Nanobody design against a bacterial DUF2795 domain-containing protein

The target is a bacterial DUF2795 domain-containing protein, or possibly one domain of it: MPEFYPPEPESDKKYPFGTKAILSVFKETKFPITRQEILQNYGNKEVEYKTGETMKVSEIFGDTKVDKFNSPDDLVQVFHEKLSQQ

The starting nanobody, numbered sequentially along its chain, is: QVQLQESGGGLVQPGGSLTLSCAASGYTISNYSRGWFRQAPGKENEGVAAISHSGSIITYADSVKGRFTISRDNAKDTVYLRMNSLKPEDTAIYYCASWSWDLEDLSLYAYWGQGTQVTVSS

All structures and binding effects here are computed rather than measured, and they may be mistaken.

1. What does S100R+S107Y, in the binder's CDR3, do to the starting design? The modelled interface improves, and this variant becomes the parent sequence for the next step. R100 only grazes target D73, as serine did, and position 107 has no steady contact either way. Binder W99 and A110 even lose their packing on target P7. Arginine may complement the negative charge of D73, but the contacts do not explain the gain.

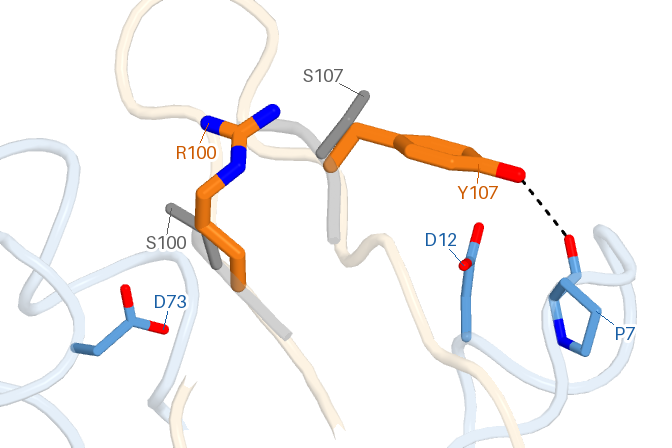
S100R+S107Y is shown with target P7, D12 and D73, with old side chains in gray, new ones in orange and target residues in blue. In every panel, a dashed line is a polar contact in that particular model; the text follows the consensus of the predictions, so the two can differ.

2. How does A50G+Y107I, in CDR2 and CDR3, compare with that parent sequence? It ranks lower and is dropped. A50 makes a backbone hydrogen bond to target Q77, whereas G50 merely brushes target F4. Binder I57 also loses its backbone bond to Q77, although binder S54 gains a hydrogen bond to target N70. Position 107 still has no steady contact. Flexible glycine may loosen this part of CDR2, but neither swap is tested alone.

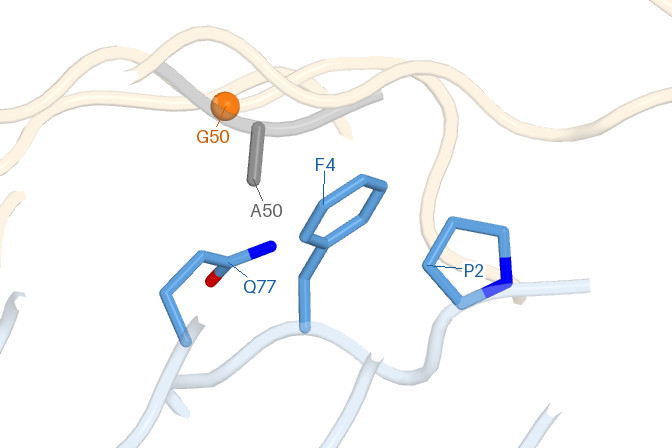
A50G is shown with target P2, F4 and Q77.

3. What follows from S56Y in CDR2 together with L106I in CDR3? Predicted binding is weaker, so the parent sequence stays. S56 hardly reaches target N70, while Y56 packs against target V66. L106 rests on target L23, and I106 extends this to K20 and S24. The added contacts do not account for the decline, and they show that touching more of the target need not mean fitting it better.

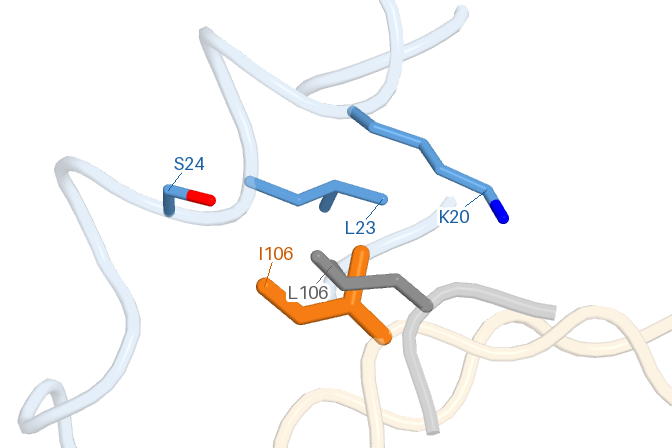
L106I is shown with target K20, L23 and S24.

4. How does the CDR2 pair S52E+I58A fare? It ranks far lower and is discarded. In the parent sequence, S52 lightly touches target D74 and Q77, and I58 grazes Q77. The variant has no reliable placement, so its contacts are unknown. Glutamate may bring unwelcome bulk and negative charge beside D74, while alanine may remove support for the loop.

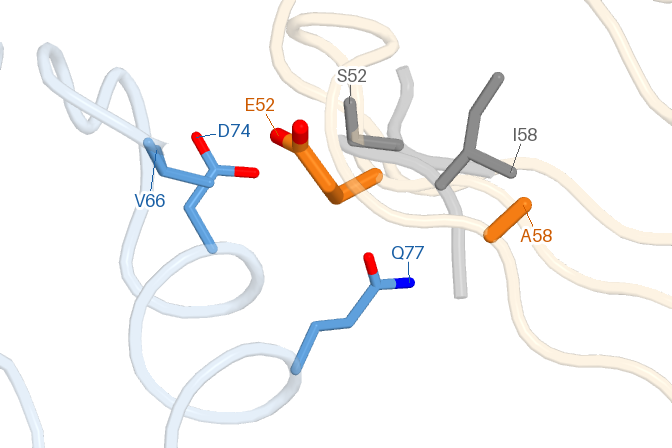
S52E+I58A is shown with target V66, D74 and Q77.

5. What happens with L106H+L108F in CDR3? The modelled interface deteriorates sharply, and neither swap is kept. L106 packs against target L23 and L108 against target Y5, but the variant cannot be positioned with confidence. Polar histidine is plausibly a poor partner for a leucine, and the rigid phenylalanine ring may not fit where L108 sits.

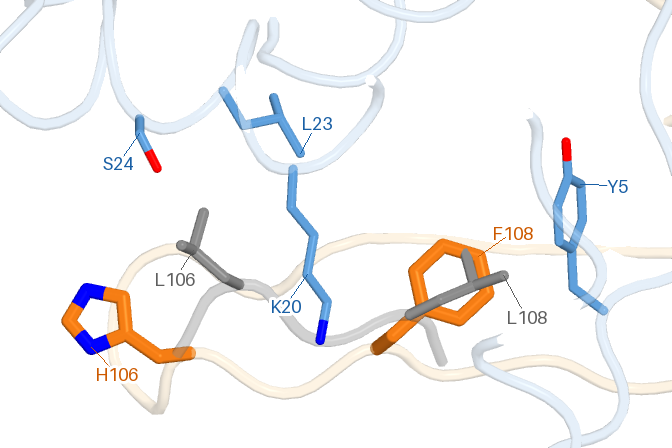
L106H+L108F, laid onto the earlier design's pose, is shown with target Y5, K20, L23 and S24.

6. Where does R100L+L103N, also in CDR3, rank? It falls far below the parent sequence, with no trustworthy binding arrangement. R100 makes only slight contact with target D73, but L103 nestles among target L23, F26, K27 and P72. Asparagine would put a polar amide into this largely nonpolar patch, a likely cost. Losing the positive charge at 100 may also matter.

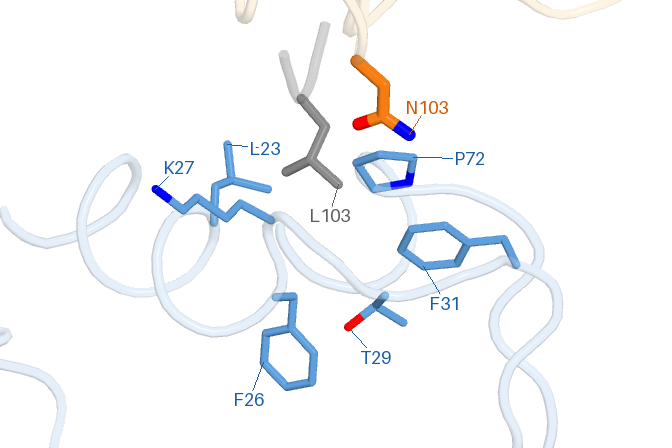
L103N, laid onto the earlier design's pose, is shown with target L23, F26, K27, T29, F31 and P72.

7. What is the effect of S54N+I57G in CDR2? Predicted binding is much weaker, and the pair is set aside. S54 only skims target N70, whereas I57 packs on target V66, D74 and Q77 and bonds to Q77 through its backbone. The variant's position is uncertain, but glycine has no side chain to supply that packing and makes the backbone more flexible. I57G is therefore the likelier cause.

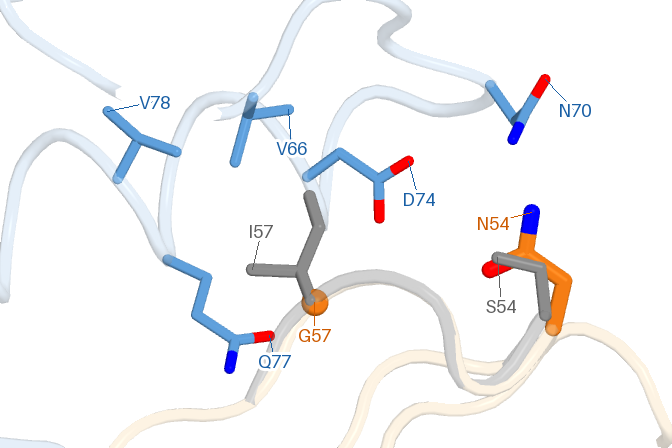
S54N+I57G, laid onto the earlier design's pose, is shown with target V66, N70, D74, Q77 and V78.

8. And what of I57F+L106V, in CDR2 and CDR3? This variant ranks far lower, lacks a dependable pose and is not kept. Both positions stay hydrophobic, but phenylalanine may be too broad for the place I57 holds against target V66, D74 and Q77. Valine may be too short to meet target L23 as L106 does. Shape appears to matter alongside hydrophobicity.

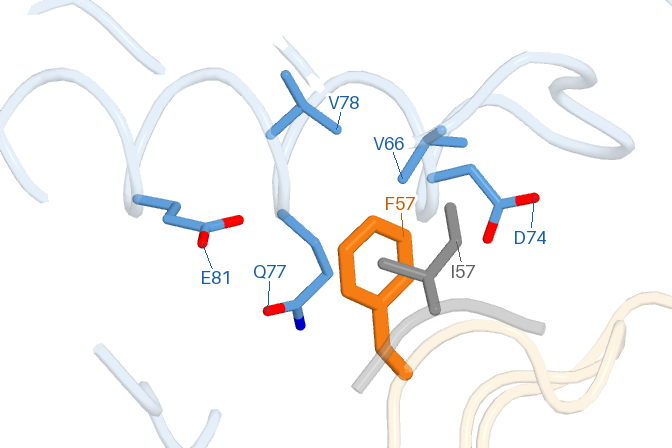
I57F is shown with target V66, D74, Q77, V78 and E81.

9. How does the design respond to S33L in CDR1 plus L103F in CDR3? Its modelled interface deteriorates greatly, leaving the parent sequence in place. No convincing complex emerges. Leucine would add nonpolar bulk where S33 grazes the charged target D73. Phenylalanine may crowd the patch of target L23, F26, K27 and P72 that holds L103. Taken with step 6, this suggests that position 103 needs both the right size and a nonpolar surface.

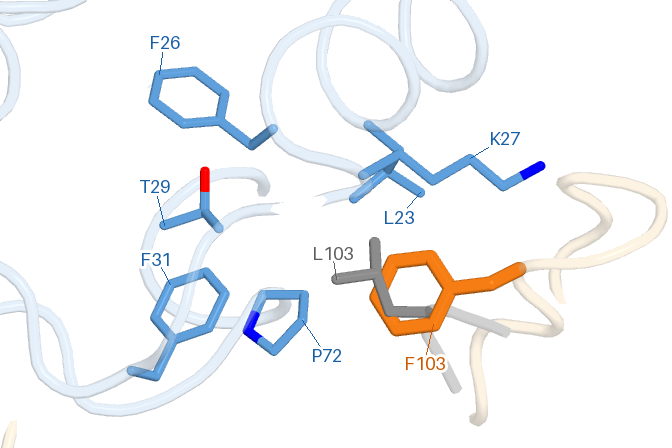
L103F is shown with target L23, F26, K27, T29, F31 and P72.

10. What comes of S33T+R34Q in CDR1? It ranks higher, and both swaps join the parent sequence. T33 keeps the light contact of serine with target D73 and also brushes target Q77. Neither R34 nor Q34 touches the target steadily. Unlike leucine, threonine stays small and keeps a hydroxyl, which may suit these polar neighbours. The contact change is slight, however, and Q34 could be acting indirectly.

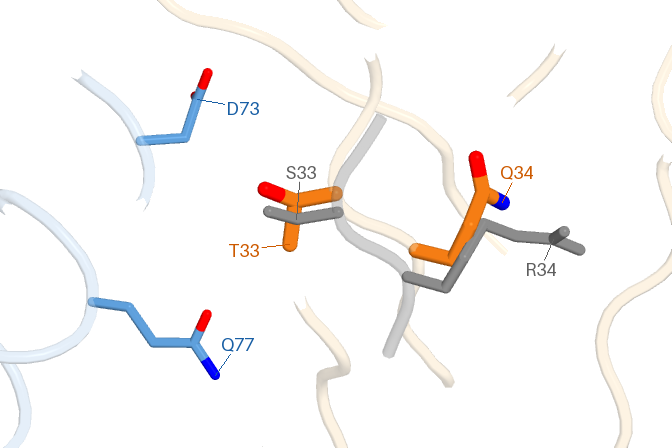
S33T+R34Q is shown with target D73 and Q77.

11. How does T59M+W101I, in CDR2 and CDR3, compare with the updated parent sequence? Predicted binding is far weaker, and the swaps are dropped. T59 packs on target F4 and hydrogen-bonds to target Q77. W101 lies against target Y15, T19, K20, L23, D73 and V76, with a backbone bond to D73. The new contacts cannot be read reliably, but methionine lacks the threonine hydroxyl, and isoleucine is unlikely to cover the surface that the tryptophan rings span.

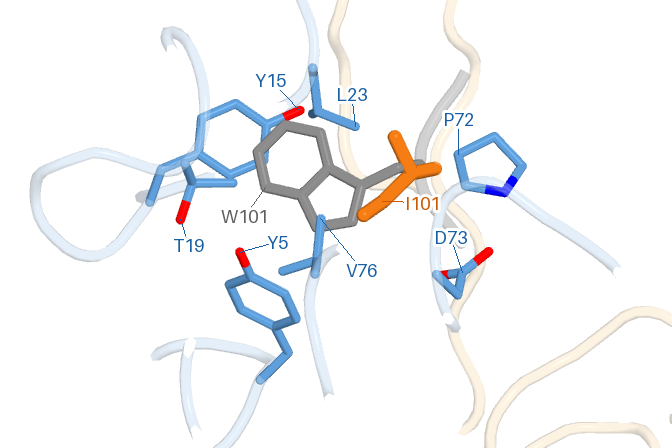
W101I is shown with target Y5, Y15, T19, L23, P72, D73 and V76.

12. What does I29L in CDR1 do when combined with H53S in CDR2? The design ranks lower, so the parent sequence stands. Position 29 has no steady target contact with either residue. H53 packs against target D73 and hydrogen-bonds to it, and S53 keeps neither interaction. Binder framework residue W112 also loses its packing on target P6. The simplest inference is that serine is too short to reach D73.

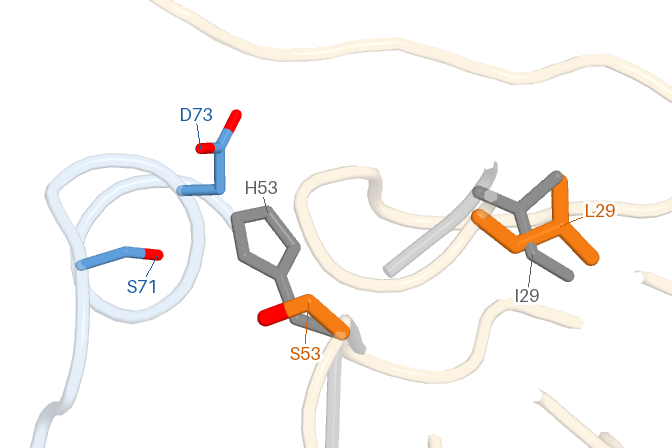
I29L+H53S is shown with target S71 and D73.

13. What results from A50G+W99Q, in CDR2 and CDR3? The modelled interface deteriorates severely, with no credible placement, and the pair is rejected. A50 packs on target F4 and makes a backbone bond to target Q77, while W99 packs on target Y5. Glycine removes the methyl group, and glutamine replaces a broad aromatic surface with a polar one. A50G also features in the smaller decline of step 2, but its partner differs, so W99Q cannot be blamed alone.

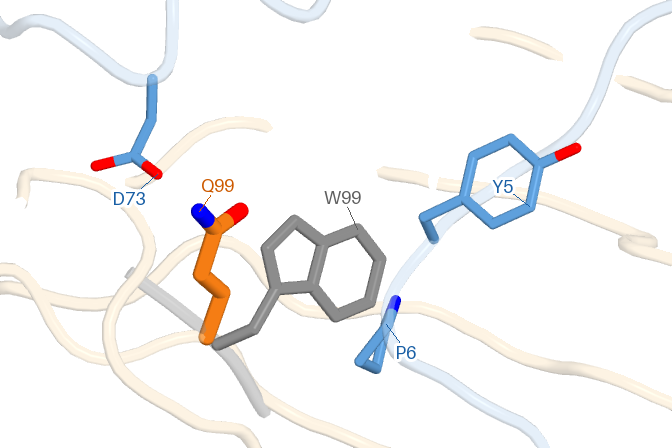
W99Q, laid onto the earlier design's pose, is shown with target Y5, P6 and D73.

14. How does L106A+A110F in CDR3 turn out? It ranks far lower and is not carried forward. L106 packs on target L23 and makes a backbone hydrogen bond to target K20, while A110 just touches target P6. The variant's pose is too uncertain to interpret. Alanine probably leaves a gap beside L23, and phenylalanine may need more room than position 110 offers.

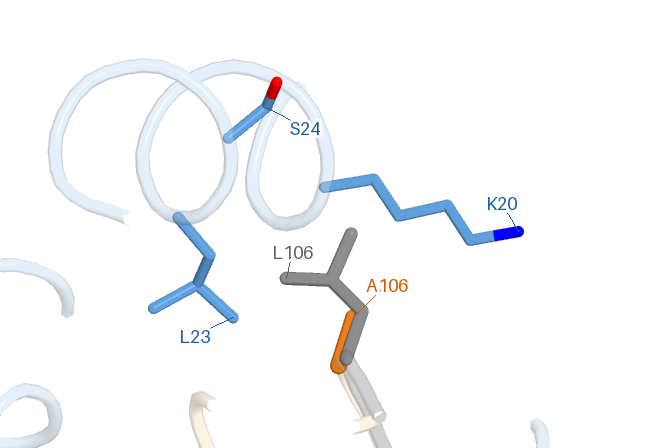
L106A is shown with target K20, L23 and S24.

15. What happens when CDR2 takes S54Q+S56D? Predicted binding is stronger, and this becomes the parent sequence. Both serines only graze target N70. The longer Q54 packs against it, setting one amide side chain beside another, which may explain the gain. D56 sits near the like charge of target D74, normally a penalty, so the success of the pair does not show that aspartate helps.

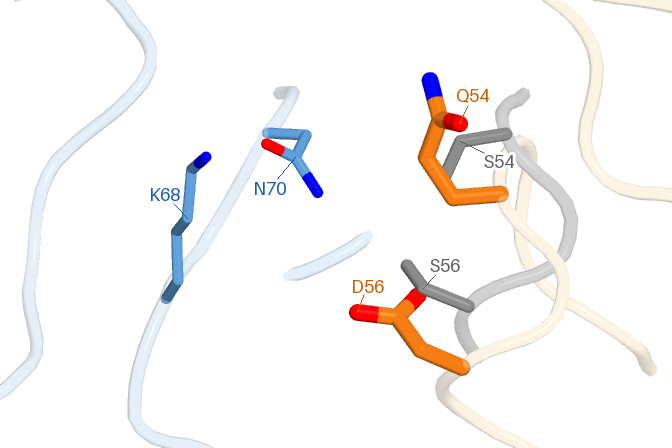
S54Q+S56D is shown with target K68 and N70.

16. Where does R100S+L108S in CDR3 leave the design? It ranks far lower, and the parent sequence is retained. R100 grazes target D73, whereas S100 hydrogen-bonds to it. L108 has no steady contact in this parent, while S108 packs on target P7 and hydrogen-bonds to the P7 backbone and to target Y15. Binder Q54 gains a bond to target N70, and binder T59 and L103 gain packing on target E81 and F26, respectively. Only the backbone bond from binder L106 to target K20 is lost. These contacts do not explain so large a fall, though the charge of R100 or support of the loop by L108 may matter.

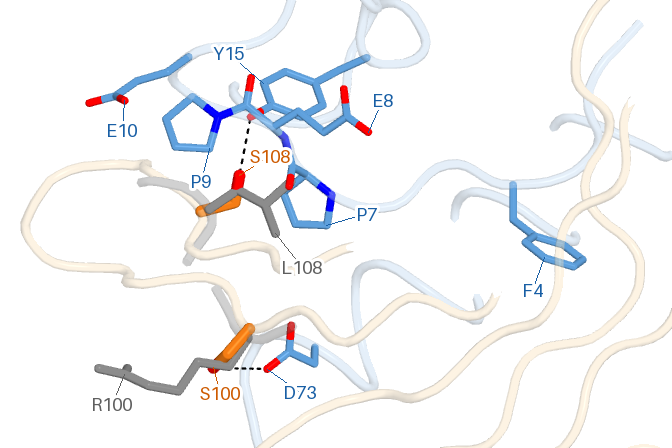
R100S+L108S is shown with target F4, P7, E8, P9, E10, Y15 and D73.

The best design comes from step 15 and carries S33T+R34Q+S54Q+S56D+S100R+S107Y. It ranks far higher than the start, and its interface is predicted with confidence. Its sequence is: QVQLQESGGGLVQPGGSLTLSCAASGYTISNYTQGWFRQAPGKENEGVAAISHQGDIITYADSVKGRFTISRDNAKDTVYLRMNSLKPEDTAIYYCASWRWDLEDLYLYAYWGQGTQVTVSS

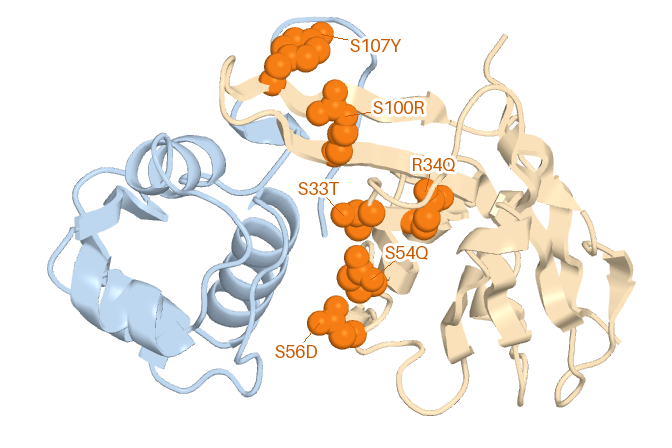
The whole final complex is shown with the target in pale blue, the binder in pale orange and side chains that differ from the start as orange spheres.

For this target, the predictions favor a hydrophobic CDR3 against the helical surface around L23. Binder position 101 suits a broad tryptophan that spans target Y15, T19, K20, L23, D73 and V76. Leucine suits binder position 103, against target L23, K27, F31 and P72, and position 106, against L23. In the framework, binder W112 covers target F4 and P6.

In CDR2, the predictions favor A50, I57 and T59 for hydrogen bonds to target Q77, with I57 also packing on target V66 and D74. Binder H53 supplies a polar ring that reaches target D73. The modelled gains come from the margins and include a small polar residue at binder position 33, a longer amide at 54 and a positive charge at 100.

The predictions disfavor glycine at binder positions 50 and 57, shrinking W99, W101 or H53, and changing the size, shape or polarity of I57, L103 or L106. They also caution against choosing a swap simply because it adds contacts. Since every step pairs its swaps, each preference for a single position remains an inference.